Tuning a minibinder against an acetyltransferase domain, one edit at a time

The target is an acetyltransferase domain containing protein: MPEIEIRPVSAKDFFSYPEARRLIKEYSKECANRTLAASPPNEDQYLKLEDMGLLKAAGAFNGDTMVGFVVVVFSFVPHFKEETLASTESLFLSKSFRTGNNGLKLLQWARNTAVLFGSAGLFVSAPAGSRLEKLLSHKAEKTNSVFFLEGLCS

The starting minibinder has 69 residues: SDPELRTLAKTFIDKAKKAKDKEILAKRIFAIMREDREDPRRFLEILERENPKIFEEFRPYLMEELRKS

Predicted complex (target, then binder):
Amino acid sequence: MPEIEIRPVSAKDFFSYPEARRLIKEYSKECANRTLAASPPNEDQYLKLEDMGLLKAAGAFNGDTMVGFVVVVFSFVPHFKEETLASTESLFLSKSFRTGNNGLKLLQWARNTAVLFGSAGLFVSAPAGSRLEKLLSHKAEKTNSVFFLEGLCS
Amino acid sequence: SDPELRTLAKTFIDKAKKAKDKEILAKRIFAIMREDREDPRRFLEILERENPKIFEEFRPYLMEELRKS
């Protein structure tokens, strides 16, 4: 049974792993939003957020091979004064490693990271109709639905 | 377990380098360990090994939380 270890990684180091391009491609294939799935990640924006202290990332590793990732971003919520909210900007585990509690290890890291940051809560996004959405419905309160309006700007 | 505690220690160190309130951060890491049912004494051993400078900066706050646990 494949075991994984969760390790914090910098955004710079993430893009330097040989598996990163493959994992991003696999993630995009499972993305429910086809407009966003067609767009490559903006590495420079990830680095800028990390430099501002508003992004934390981790990899899931089998030995020295990265097999998954989670990226947490923090935003200020003006309605709640100086509170921040944490969100999983991305969360992915290669299909063959979705066994046991491996997916929960990534979520636990994201939750712990949000707690250390002092965020008011953690929003976790899942593709509509996905296995991840079903799992989350048993472990977290569903507070909002998010809808994508395509073609608003041109 | 040691791999999970090592991950937690590295995450703590990253936040600690820019922390303004050491007491609050110490309270948060102990809250995490309680929720995750991790051994705080073993965590402290790992933290000291991973970054002795950060450990010493946080020592009074970490020891107070340990006493409460």

The site on the target combines a helical stretch, from Gln108 to Phe117, with strand residues Glu5 to Pro8 and Lys56. The binder's first helix reaches across both regions, forming salt bridges from its Arg6 to target Glu5 and from its Asp14 to target Lys56. Its second helix lies against the target's helical stretch. All structures and outcomes here are computed rather than measured, so read each effect on binding as a prediction. Each design is compared with the working design, the best one so far.

Asp36Gln, made in the starting binder, is a probable impairment, and a large one. Asp36 sits in the second helix and hydrogen-bonds to target Gln108 and Asn112. Glutamine is longer and uncharged, and with it the binder has no reliable placement on the target, so there are no new contacts to explain the loss. Aspartate stays.

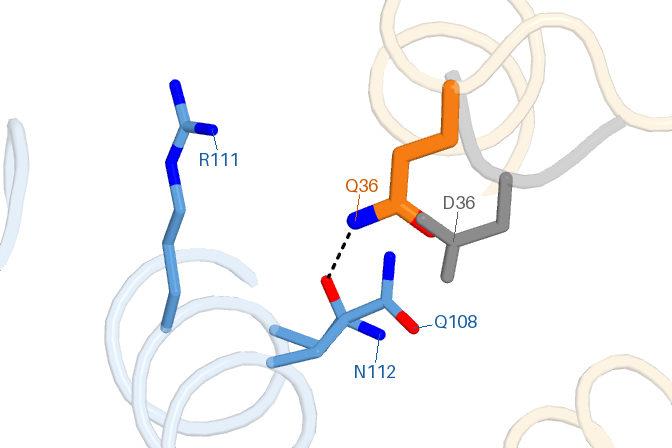
Asp36Gln near target Gln108, Arg111 and Asn112, with the old side chain in gray, the new one in orange and target residues in blue. In every panel, a dashed line is a polar contact in that particular model; the text goes by what most predictions agree on, which may be fewer bonds.

In simulations of the complex, the Thr7Leu variant is predicted to bind about as favorably as the working design. Thr7, in the first helix, rests against target Ile6 and hydrogen-bonds to its backbone. Leucine gives up that bond but reaches further, touching target Pro8 and Trp109 as well. The extra packing may offset the lost bond, and the edit is not kept.

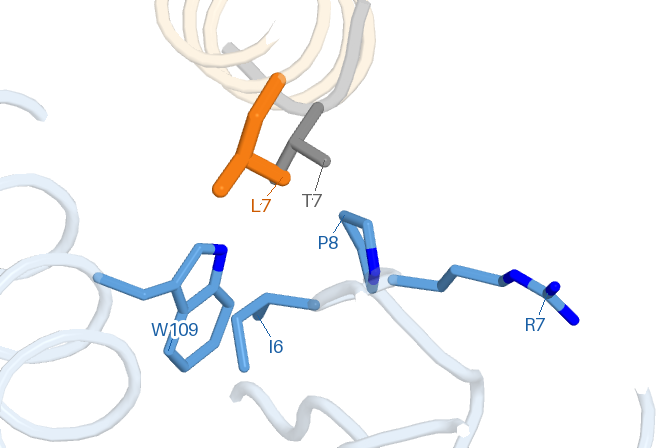
Thr7Leu with target Ile6, Arg7, Pro8 and Trp109.

Consider Lys10Leu, which is predicted to improve binding greatly. Lys10, also in the first helix, leans on target Pro8. Leucine keeps that contact and adds packing against target Arg7. A branched, nonpolar side chain plausibly suits the proline ring and the arginine's carbon stem, and it removes a positive charge beside that arginine. The gain comes even though binder Arg6 now lies near the like charge of target Arg7. This becomes the working design.

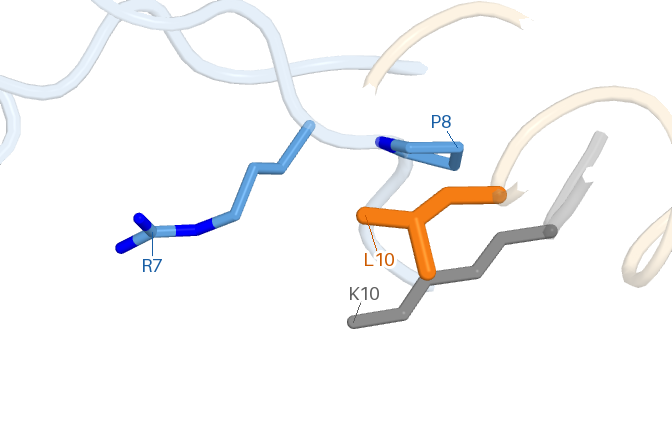
Lys10Leu beside target Arg7 and Pro8.

Ile32Phe is a probable impairment, by a wide margin. From the second helix, Ile32 nestles against target Asn112, Val115 and Leu116. With phenylalanine, the modeled complex has no dependable arrangement. Both side chains are hydrophobic, so the likely trouble is a rigid ring too bulky for the space. Isoleucine stays.

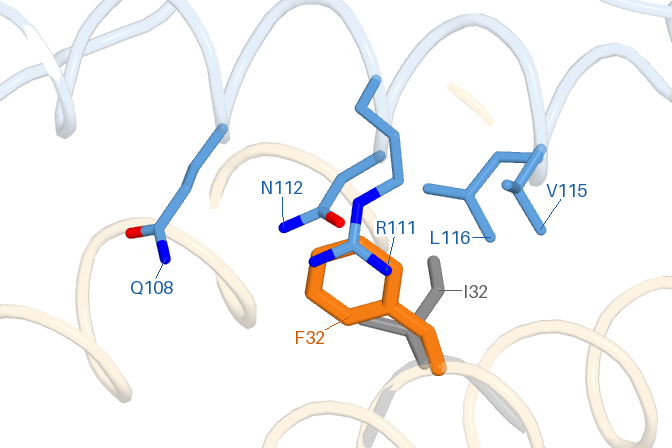
Ile32Phe laid onto the earlier design's pose, with target Gln108, Arg111, Asn112, Val115 and Leu116.

When modeled with the target, the Glu35Arg variant binds about as well as the working design. Glu35, in the second helix, only grazes target Arg111. Arginine packs against that residue and hydrogen-bonds to target Asn112, but it also brings positive charges together, and binder Asp36 loses a salt bridge it had with Arg111. The gains and losses appear to cancel, and Glu35 remains.

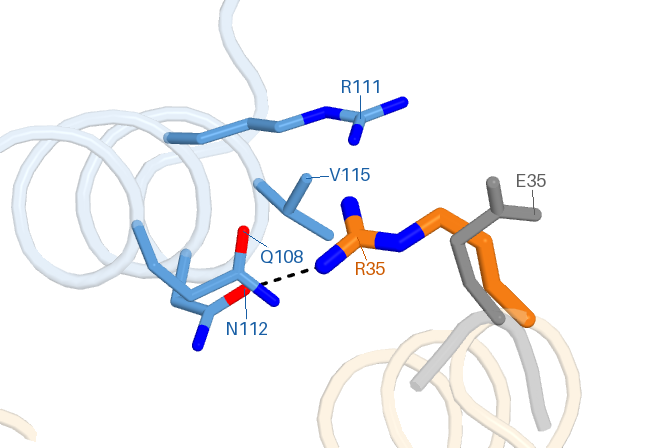
Glu35Arg with target Gln108, Arg111, Asn112 and Val115.

Take Arg28Glu, which is expected to worsen binding sharply. Arg28, in the second helix, lies across target Val115 and Leu116 and hydrogen-bonds to the Leu116 backbone. Backbone carbonyls at the end of a helix welcome a hydrogen-bond donor, a role glutamate cannot fill. That is only an inference, since the variant cannot be placed with confidence. The edit is dropped.

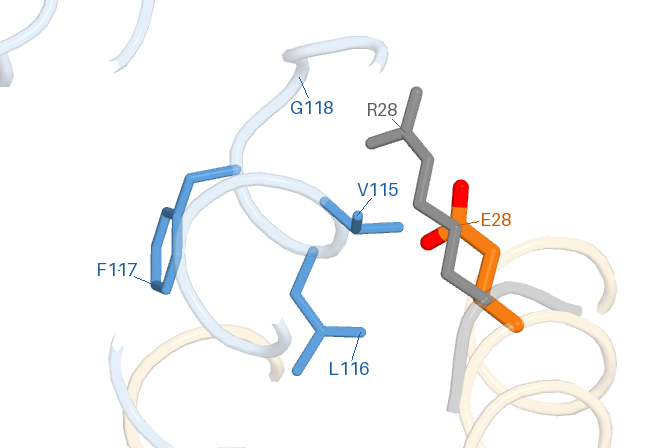
Arg28Glu near target Val115, Leu116, Phe117 and Gly118.

Leu8Lys is a probable wash. Leu8, in the first helix, sits against target Asn112, while lysine hardly reaches it. That contact seems to contribute little, and the working design is unchanged.

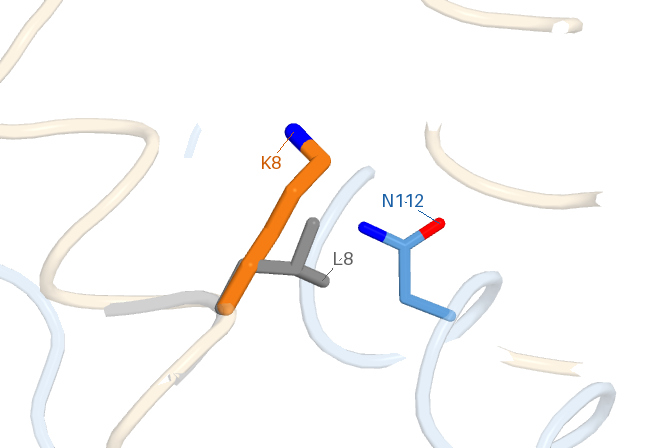
Leu8Lys beside target Asn112.

In simulations, the Arg6Ala variant is predicted to bind less favorably than the working design. Arg6, in the first helix, forms a salt bridge with target Glu5 while sitting close to target Arg7. Alanine makes no lasting contact, and binder Leu10 also loses its packing against Arg7. In this design, those losses seem to outweigh any relief from charge repulsion, so Arg6 stays.

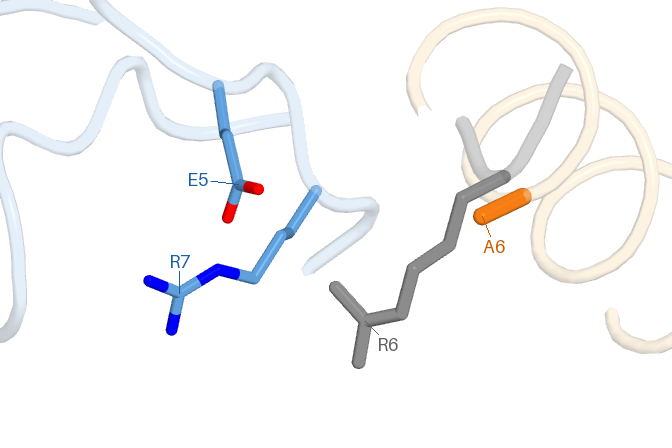
Arg6Ala with target Glu5 and Arg7.

Consider Ile29Val, which is predicted to improve binding. This second-helix position touches target Leu116 before and after the edit. The new contact appears elsewhere, as binder Thr11 now packs against Leu116 too. Trimming a methyl group may let the two binder helices settle more closely around that leucine. The edit joins Lys10Leu in the working design.

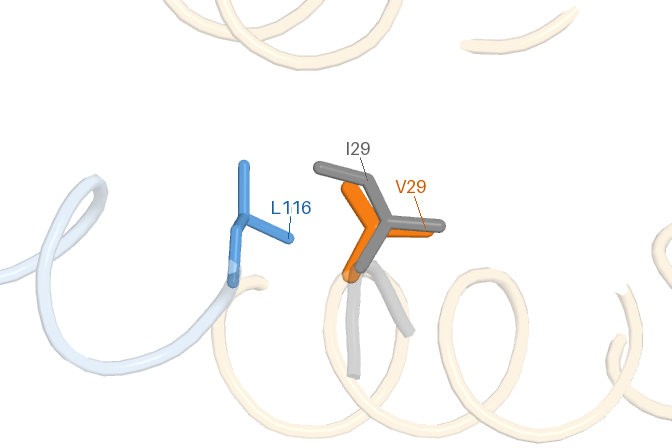
Ile29Val beside target Leu116.

Thr7Phe comes out as a probable impairment, and a severe one. It removes the hydroxyl that bonds to the backbone of target Ile6, and no trustworthy binding pose emerges. Leucine lost the same bond in an earlier design at no clear cost, so the size and shape of the ring are the likelier problem. Threonine stays.

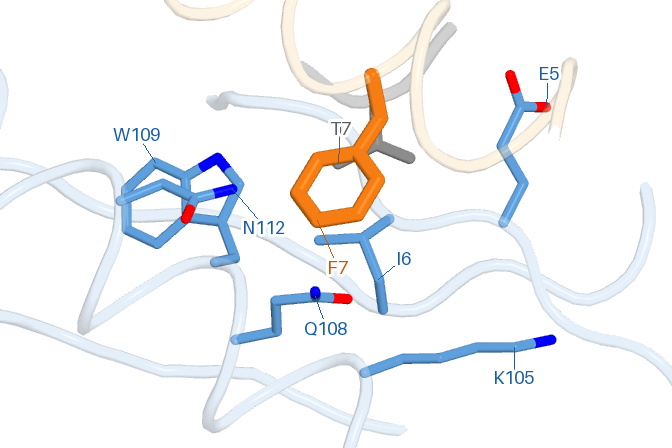
Thr7Phe with target Glu5, Ile6, Lys105, Gln108, Trp109 and Asn112.

In the modeled complex, the Arg28Val variant binds far less favorably than the working design. Valine still touches target Val115 and Leu116 but cannot hydrogen-bond to the Leu116 backbone. Other contacts shift as well. Binder Leu10, Thr11 and Asp14 lose their packing against target Arg7, Trp109 and Pro8, respectively. Thr11 picks up target Thr113, Asp14 picks up target Phe117, and binder Asp36 bonds to target Asn112. Together with Arg28Glu, this suggests that the position needs arginine's reach and hydrogen bonding, and Arg28 is retained.

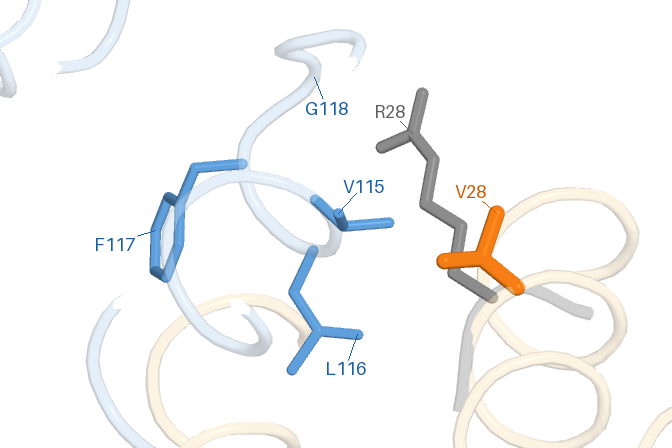
Arg28Val near target Val115, Leu116, Phe117 and Gly118.

Take Glu4Gln, which is expected to leave binding alone. Glu4, early in the first helix, just brushes target Gln108, and glutamine forms a hydrogen bond with it. Such a bond may gain little over the bonds both side chains could make with water. The edit is not kept.

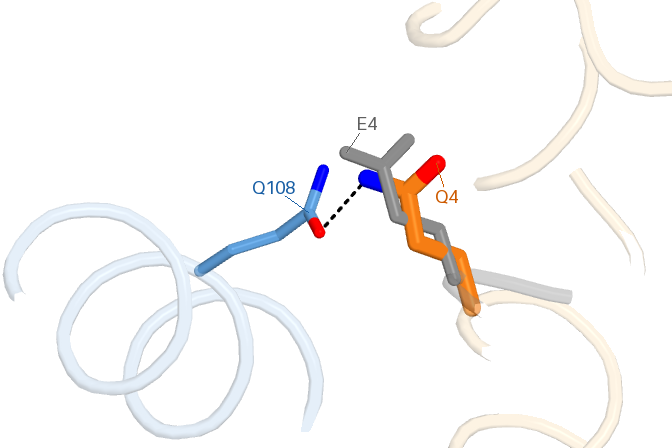
Glu4Gln beside target Gln108.

Thr11Asp is a probable wash. Thr11, in the first helix, hydrogen-bonds to target Trp109 and packs against it and Leu116. Aspartate keeps that packing, adds target Thr113 and moves its hydrogen bond there. Binder Lys15 also bonds to Thr113, and binder Arg6 no longer crowds target Arg7. One polar network seems about as good as the other, and Thr11 remains.

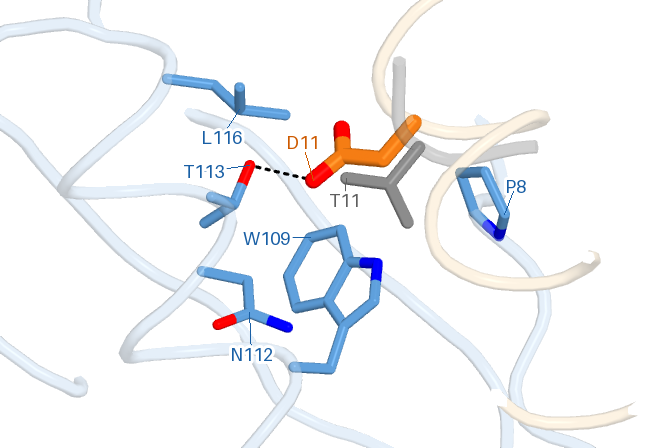
Thr11Asp with target Pro8, Trp109, Asn112, Thr113 and Leu116.

In complex with the target, the Lys15Phe variant is predicted to bind more favorably than the working design. Lys15, in the first helix, lies against target Leu116 and Phe117. Phenylalanine holds those contacts and extends to target Lys56 and Thr113, while binder Arg28 gains a hydrogen bond to the Phe117 backbone. An aromatic ring probably suits this largely nonpolar patch better than a positive charge does, especially with a target lysine next door. The edit is carried forward alongside Lys10Leu and Ile29Val.

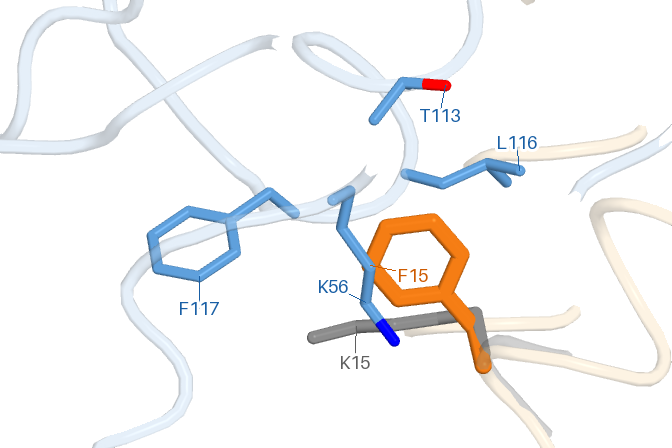
Lys15Phe with target Lys56, Thr113, Leu116 and Phe117.

Consider Arg6Ala again, which in this working design is predicted to leave binding about the same. As before, alanine gives up the salt bridge to target Glu5 and finds no steady partner. This time, though, binder Leu10 keeps its packing against target Arg7, which may explain the milder result. Without a gain, Arg6 stays.

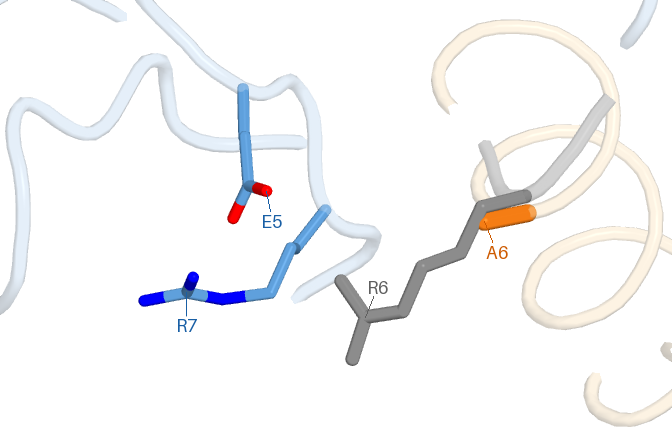
Arg6Ala near target Glu5 and Arg7.

Glu4Asp is another probable wash. Glutamate makes only glancing contact with target Gln108, and the shorter aspartate merely skims target Lys105 and Gln108. As with Glu4Gln, the position looks peripheral, and nothing is carried forward.

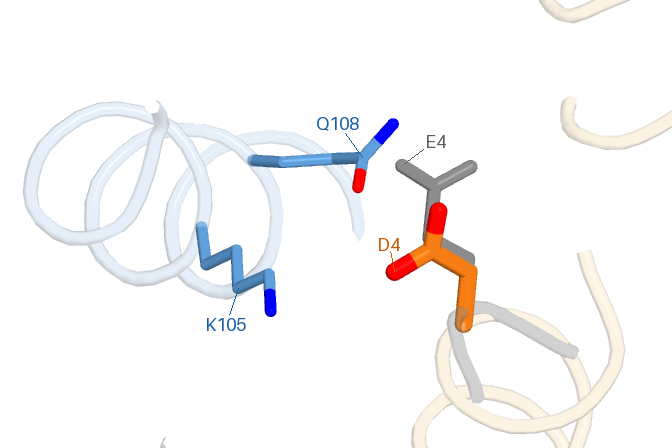
Glu4Asp with target Lys105 and Gln108.

When modeled with the target, the Leu25Thr variant binds about as favorably as the working design. Leu25, in the second helix, packs against target Leu116. Threonine scarcely reaches it, and binder Arg28 loses its bond to the backbone of target Phe117. The other binder residues around Leu116 may cover it well enough. Leucine stays.

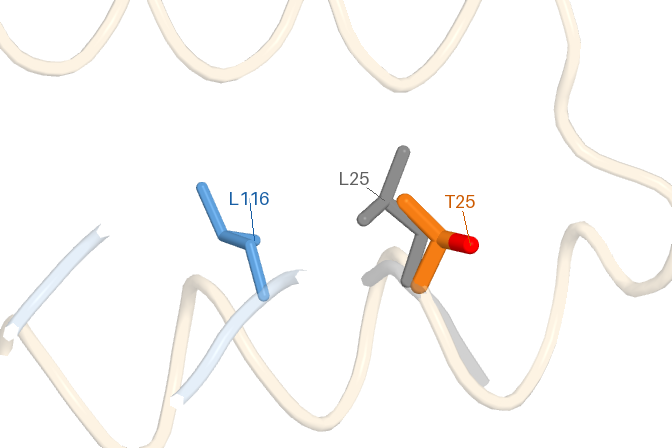
Leu25Thr beside target Leu116.

Take Asp36Gln once more, which is now expected to leave binding alone. Here Asp36 hydrogen-bonds to target Gln108 and forms a salt bridge with target Arg111. Glutamine loses the salt bridge but packs against Gln108 and hydrogen-bonds to both it and target Asn112. The same edit was very costly in the starting binder, so perhaps the improved packing elsewhere has made the interface less reliant on this position. The edit is not kept.

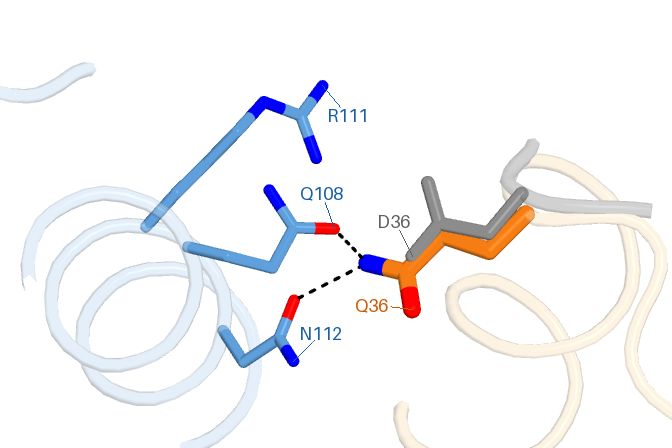
Asp36Gln with target Gln108, Arg111 and Asn112.

The best design overall is Lys10Leu/Lys15Phe/Ile29Val. It is predicted to bind far better than the starting binder, and its interface is modeled with confidence.

Its sequence is: SDPELRTLALTFIDFAKKAKDKEILAKRVFAIMREDREDPRRFLEILERENPKIFEEFRPYLMEELRKS

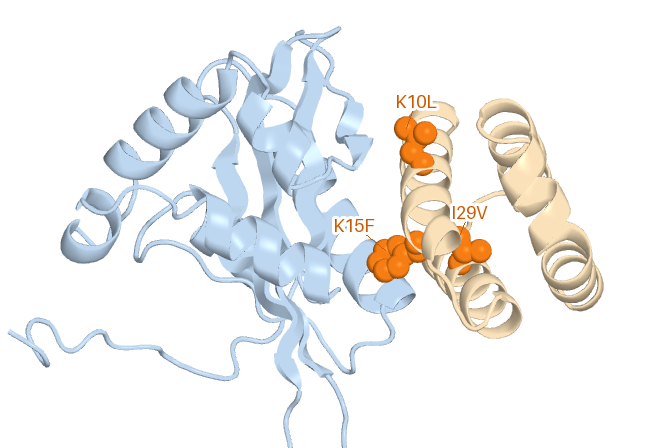
The whole final complex, with the target in pale blue, the binder in pale orange and the Lys10Leu/Lys15Phe/Ile29Val side chains as orange spheres.

For this target, the predictions favor a binder that surrounds target Leu116 with well-fitted side chains, here Thr11, Phe15, Leu25, Arg28, Val29 and Ile32. On the first helix they prefer nonpolar residues to lysine: leucine at position 10, over target Arg7 and Pro8, and phenylalanine at 15, against target Lys56, Thr113, Leu116 and Phe117. On the second helix they favor a compact valine at 29, isoleucine at 32, and arginine at 28, which can donate hydrogen bonds to the backbone where the target helix ends.

The changes to avoid are phenylalanine at binder positions 7 and 32, where there seems to be no room for a ring, and a short or acidic replacement for Arg28. Binder positions 4, 8, 11, 25 and 35 accept the substitutions tried with little predicted effect. Binder Arg6, Asp14 and Asp36 pair with target Glu5, Lys56 and Arg111. Asp14 is untested, while Arg6 and Asp36 matter in earlier designs and tolerate the same edits in the best one, so the predictions favor keeping these polar contacts at least until the nonpolar packing is in place.